The target is a tail assembly chaperone from Rhodobacterales.

Target sequence: MANKVRGQIAADFEGEKINLLLSTNAICELEDAADLPIDEFLDKFSEGRKPRMKDLRLLFWALMLGERPKATVEEAGALIDGLRGDHERIMTEAIMAAFPDASEAGDGEPGK

Starting binder: SELALVIFHILVNKFANAGEERAKKVAERIRKLIERQSPETVEEMYSQGERQDPEAMELVRRYLYENQ

Modelled complex:
Amino acid sequence: MANKVRGQIAADFEGEKINLLLSTNAICELEDAADLPIDEFLDKFSEGRKPRMKDLRLLFWALMLGERPKATVEEAGALIDGLRGDHERIMTEAIMAAFPDASEAGDGEPGK
Amino acid sequence: SELALVIFHILVNKFANAGEERAKKVAERIRKLIERQSPETVEEMYSQGERQDPEAMELVRRYLYENQ
Repeated sequence: MANKVRGQIAADFEGEKINLLLSTNAICELEDAADLPIDEFLDKFSEGRKPRMKDLRLLFWALMLGERPKATVEEAGALIDGLRGDHERIMTEAIMAAFPDASEAGDGEPGK
Repeated sequence: SELALVIFHILVNKFANAGEERAKKVAERIRKLIERQSPETVEEMYSQGERQDPEAMELVRRYLYENQ
């Protein structure tokens, strides 16, 4: 098992593994590039919505920045193409890892 | 629906840190998010919001019910 840093999701890129992470810096870069607050950007992917491929590409671009600071949106497109439809799972896992309090039922609430 | 919980979490934090005019805009975004969700997801959102920031959540509820 590869060394897993908090929130990293492994994916194949150009025949090798890349670790994807929605870090704080990735969020800042994504907000800048999209000119949207992160909640508005993520809402494009919510139930009942159909995001544009450029939105998906931009998200994956941001996810790459931790390991590939010079990643381009074209490289992110290539990454998505290589995922062959697995991008939704990876996206969801990366987002949930970035906001663990929102998805984790912190209701390990002790019974009294 | 897990993504909806993430978006809600972010919006509650924004509401909590916003001045009055921005808080109204954030609350309206929360309303629009909630309108798209199943009742079960909305219950989960409220439960999570109460754990996250009960004071902010009380004010959010007031805004939502005051406008409906």

Structures and outcomes alike are computed rather than measured, with each replacement judged by its predicted interface.

## Variant 1: I7V and Q48N

Q: The binder's I7, in helix 1, rests against target L42 and D43, while its Q48, in helix 3, touches target A102. What follows from shortening both with I7V and Q48N?

A: The variant scores level with the starting design, which remains the incumbent. V7 keeps both neighbours, N48 hydrogen-bonds to the A102 backbone, and binder R36 gains a hydrogen bond to target S46. Valine seems large enough for position 7.

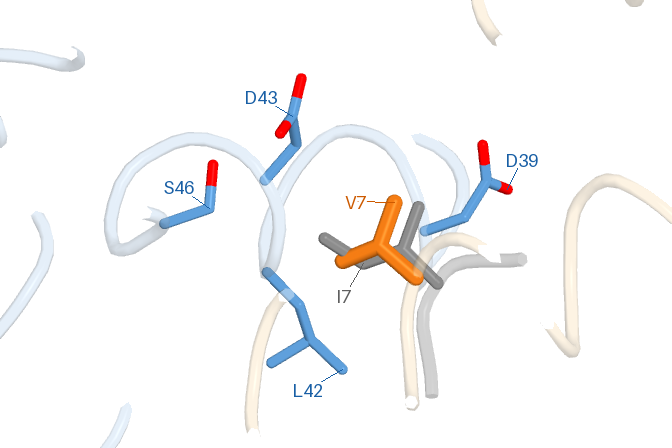
I7V beside target D39, L42, D43 and S46, with the old side chain gray, the new one orange and target residues blue. Throughout, dashed lines are the polar contacts of just the one model drawn; the description keeps to bonds found in a majority of the models.

## Variant 2: H9W and R29K

Q: Binder H9, in helix 1, lies against target D101 and A102, and R29, in helix 2, forms salt bridges with target D39 and E40. How do H9W and R29K fare?

A: Predicted binding is about the same, and neither is kept. W9 finds no lasting partner, while K29 preserves both salt bridges, suggesting that either positive side chain can serve there.

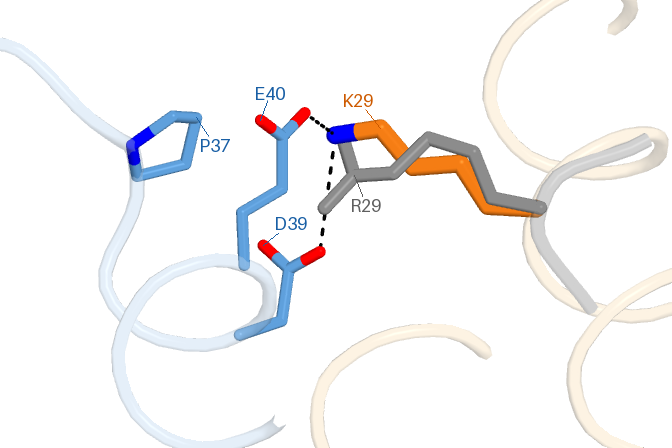
R29K with target P37, D39 and E40.

## Variant 3: L3D

Q: Near the start of helix 1, binder L3 nestles against target F45 and I95. What does L3D do?

A: It scores far below the incumbent. The binder can no longer be placed with confidence, so its new contacts are unknown. A charged carboxylate probably pays heavily for leaving water to sit between hydrophobic side chains.

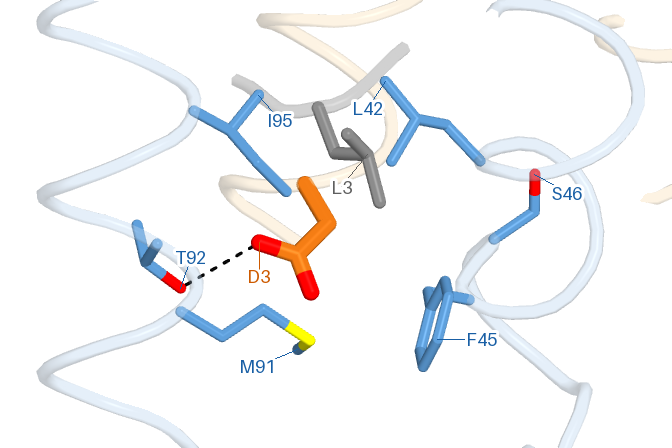
L3D among target L42, F45, S46, M91, T92 and I95.

## Variant 4: L3N

Q: And L3N, which offers target F45 and I95 a neutral amide in place of the same leucine?

A: Predicted binding is weaker than the incumbent's, so L3 stays. Again no reliable arrangement emerges. The loss is smaller than with aspartate, which suggests that polarity is costly here and negative charge adds to the cost.

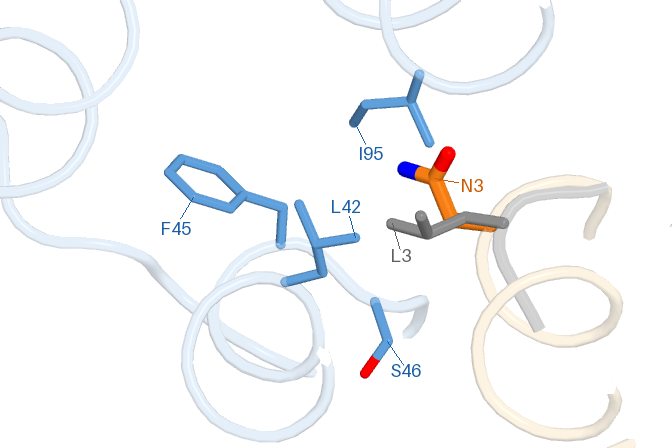
L3N with target L42, F45, S46 and I95.

## Variant 5: V6F and K14M

Q: In helix 1, binder V6 sits among target I95, M96, F99 and A102, and K14 pairs with target D39. What comes of V6F with K14M?

A: The pair scores far below the incumbent and is dropped. With the binding position uncertain, two explanations stay open: phenylalanine may crowd a space sized for valine, and methionine cannot make the salt bridge.

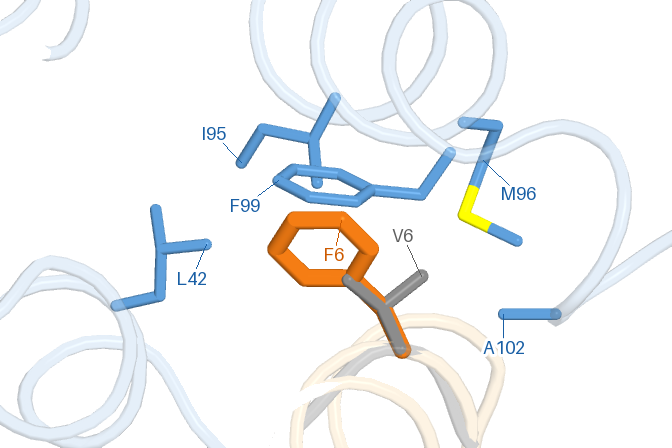
V6F laid onto the earlier design's pose, with target L42, I95, M96, F99 and A102.

## Variant 6: E2W and I7K

Q: Binder E2, early in helix 1, touches target M96, and I7 meets target L42 and D43. Where do E2W and I7K leave the design?

A: It scores below the incumbent, which stands. The modelled complex is too uncertain to read. Lysine may suit L42 poorly despite the nearby acid, or tryptophan may be too bulky; their effects cannot be separated.

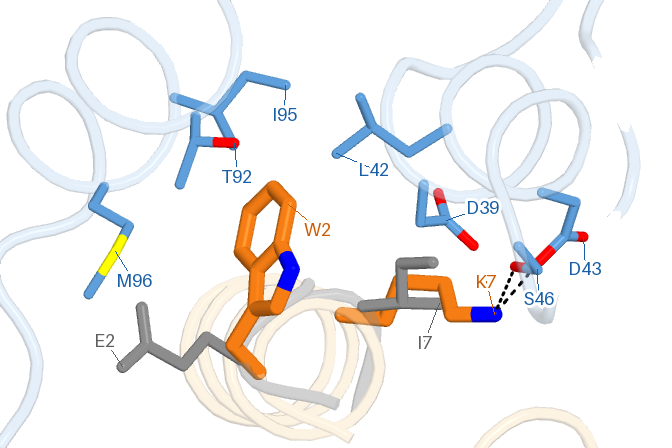
I7K and E2W with target D39, L42, D43, S46, T92, I95 and M96.

## Variant 7: S1N and E2V

Q: S1, at the binder's tip, only grazes target E47, and E2 leans on target M96. What is the effect of S1N with E2V?

A: Predicted binding hardly moves, and the incumbent is retained. N1 still just brushes E47 and V2 still meets M96, although binder V6 loses touch with M96. Both positions appear to allow some variety.

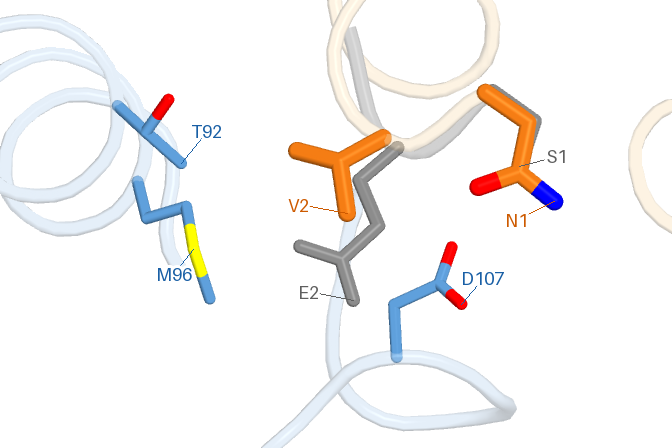
E2V and S1N with target T92, M96 and D107.

## Variant 8: R51Y

Q: Binder R51, in helix 3, makes only glancing contact with target E104. How does R51Y, trading a charge for an aromatic ring, compare?

A: It scores on a par with the incumbent and is not adopted. Tyrosine likewise scarcely reaches E104, so the position probably contributes little in this design.

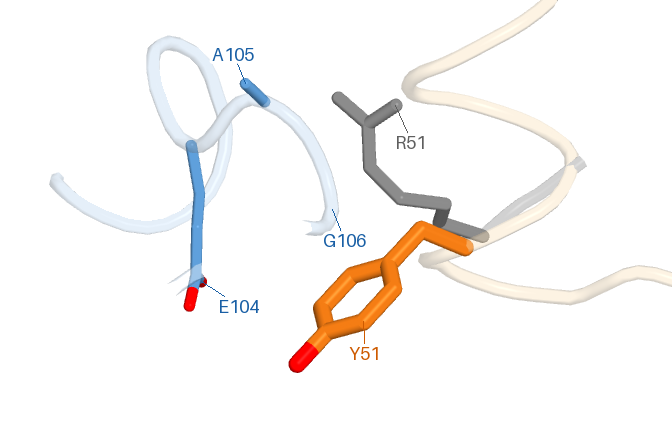
R51Y near target E104, A105 and G106.

## Variant 9: H9K

Q: Binder H9 rests on target D101 and A102, where a loop runs into a helix. What happens with H9K?

A: Predicted binding is far stronger, and this variant becomes the incumbent. K9 hydrogen-bonds to the backbone of target F99 and P100. Helix 3 also engages target D101: Q48 lies against it and R51 forms a salt bridge, though binder E44 brings a like charge close. Lysine's long, flexible chain probably reaches exposed loop carbonyls and helps settle the loop against the binder.

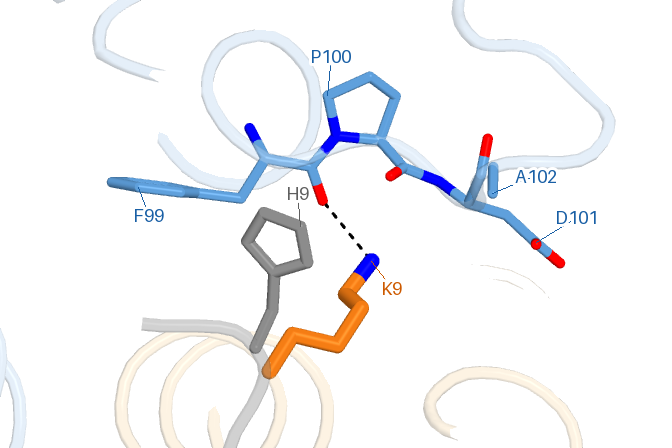
H9K with target F99, P100, D101 and A102.

## Variant 10: L3Q and L11A

Q: In the new incumbent, L3 contacts target L42, F45 and I95, while L11, further along helix 1, covers target D39. What about L3Q with L11A?

A: This scores far below the incumbent, so both leucines remain. No dependable binding position is found. A polar residue at position 3 is a likely cause, given L3D and L3N, but shrinking L11 may contribute.

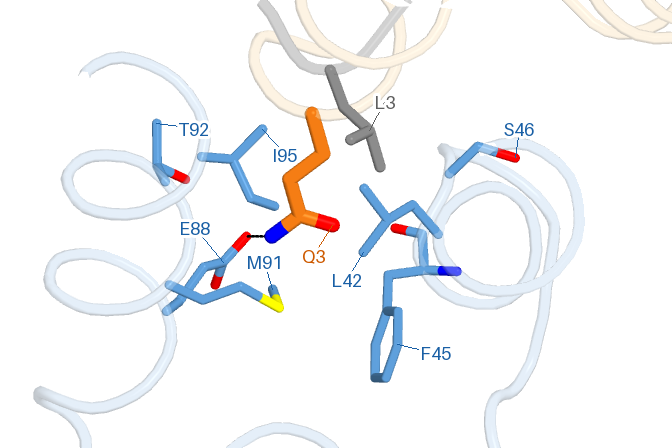
L3Q among target L42, F45, S46, E88, M91, T92 and I95.

## Variant 11: L11Q

Q: Binder L11 is a hydrophobic residue lying against an acid, target D39. How does L11Q, which can donate a hydrogen bond, perform?

A: Predicted binding is weaker, and L11 is kept. Q11 does touch D39 and hydrogen-bond to it, but binder R29 loses its salt bridge to that residue, K9 its bond to target P100, and I10 its contact with target I38. The new bond seems not to repay what is disturbed around it.

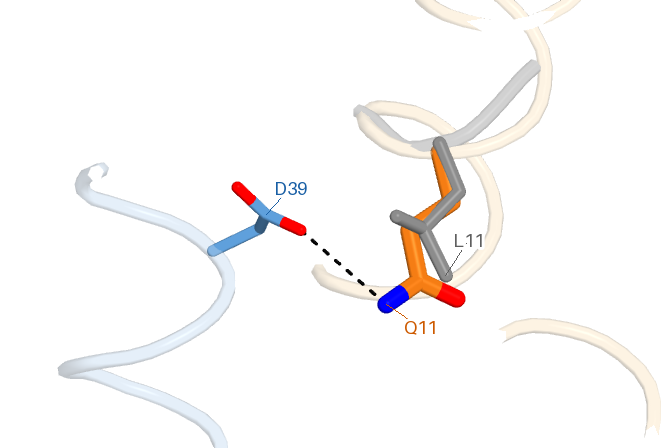
L11Q beside target D39.

## Variant 12: I7T and S47R

Q: Binder I7 sits against target L42 and D43, whereas S47, in helix 3, has no regular target partner. What do I7T and S47R bring?

A: Much weaker predicted binding, so neither is carried forward. The binder's placement becomes unreliable. Threonine resembles the tolerated valine in shape, so its hydroxyl may be unwelcome beside L42, but the large new arginine could also be responsible.

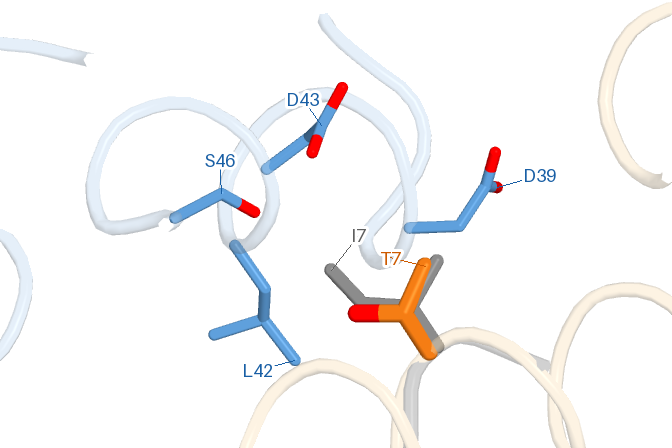
I7T laid onto the earlier design's pose, with target D39, L42, D43 and S46.

## Variant 13: L3F and R36H

Q: Binder L3 meets target L42, F45 and I95. R36, in helix 2, forms a salt bridge with target D43, close to the target's positive R49. How do L3F and R36H turn out?

A: They score far below the incumbent and are set aside. F3 keeps F45 and I95 and reaches target M91 and T92, but leaves L42; H36 holds no stable contact. The lost salt bridge, the ring's bulk or both may account for the drop.

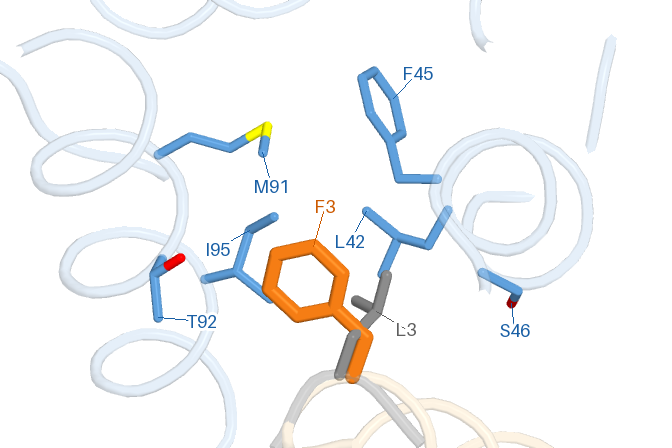
L3F among target L42, F45, S46, M91, T92 and I95.

## Variant 14: V6R and R29Y

Q: Binder V6 presses against target I95 and F99, and R29 pairs with target D39 and E40. What results from V6R with R29Y?

A: Predicted binding is far weaker, leaving the incumbent in place. There is no trustworthy complex to inspect. Arginine would bring size and charge into a hydrophobic patch, and tyrosine would forfeit the salt bridges, so either could be at fault.

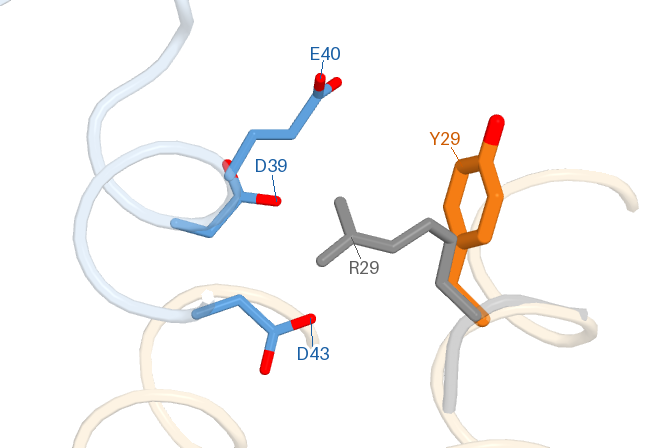
R29Y laid onto the earlier design's pose, with target D39, E40 and D43.

## Variant 15: L3I and I7V

Q: Binder L3 touches target L42, F45 and I95, and I7, one helical turn away, touches target L42 and D43. Where does L3I with I7V stand?

A: It scores above the incumbent and takes its place, with K9 retained. I3 keeps leucine's partners and adds target S46, while V7 holds L42 and D43. Binder E2 now reaches target T92, and R36 hydrogen-bonds to S46. The reshaped hydrophobic pair may seat the helix more snugly, though neither replacement is tested alone.

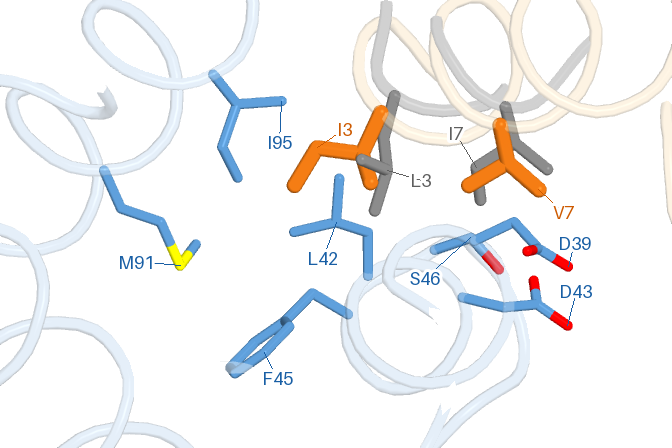
L3I and I7V with target D39, L42, D43, F45, S46, M91 and I95.

## Variant 16: I10L

Q: Binder I10, in helix 1, lies among target I38, D39 and F99. What does I10L, which moves a branch without changing size, do?

A: Predicted binding is stronger, and the replacement is kept. L10 holds D39 and F99 but leaves I38. Binder R36 gains a hydrogen bond to the backbone of target E47 and contact with G48, while I3 loses target L42 and S46, and K14 fits less closely against D39. A small shift of the binder is plausible, but these mixed changes do not clearly explain the gain.

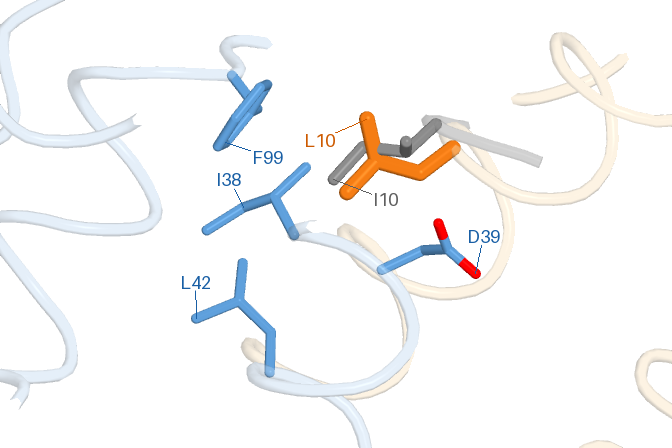
I10L with target I38, D39, L42 and F99.

## What the target wants

The best design carries L3I, I7V, H9K and I10L. It scores far above the start, and its interface is predicted with confidence.

Final binder: SEIALVVFKLLVNKFANAGEERAKKVAERIRKLIERQSPETVEEMYSQGERQDPEAMELVRRYLYENQ

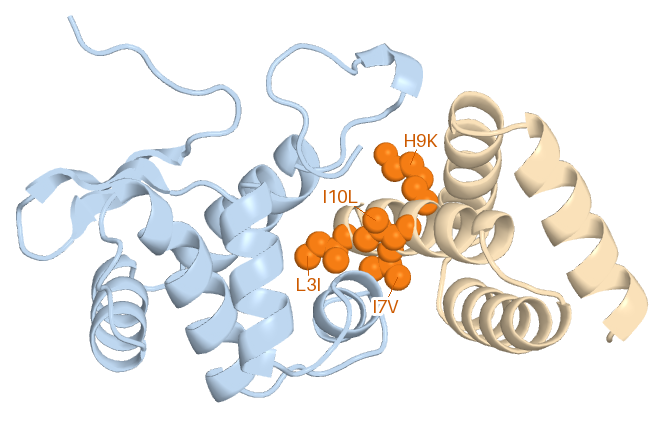
The whole final complex, with the target pale blue, the binder pale orange and side chains that differ from the start as orange spheres.

The predictions favor a stripe of modest-sized aliphatic side chains along binder helix 1: isoleucine at 3 against target F45 and I95, valine at 6 against I95 and F99, valine at 7 against L42 and D43, leucine at 10 against D39 and F99, and leucine at 11 over D39. Beside this stripe they favor lysine at 9, which bonds to the target's loop backbone and gives the largest predicted gain.

Positive charges surround that core. Binder K14 pairs with target D39, R29 with D39 and E40, R36 with D43, and R51 with D101. Lysine appears acceptable at 29. Variants that remove the charge at 14, 29 or 36 score far below their incumbents, though each also alters the hydrophobic stripe. Positions 1 and 2 allow some latitude.

The predictions argue most directly against polar or acidic residues at binder position 3 and glutamine at 11. On the less certain evidence of paired replacements, they also discourage an aromatic ring at 3, bulky or charged residues at 6, and polar or charged residues at 7.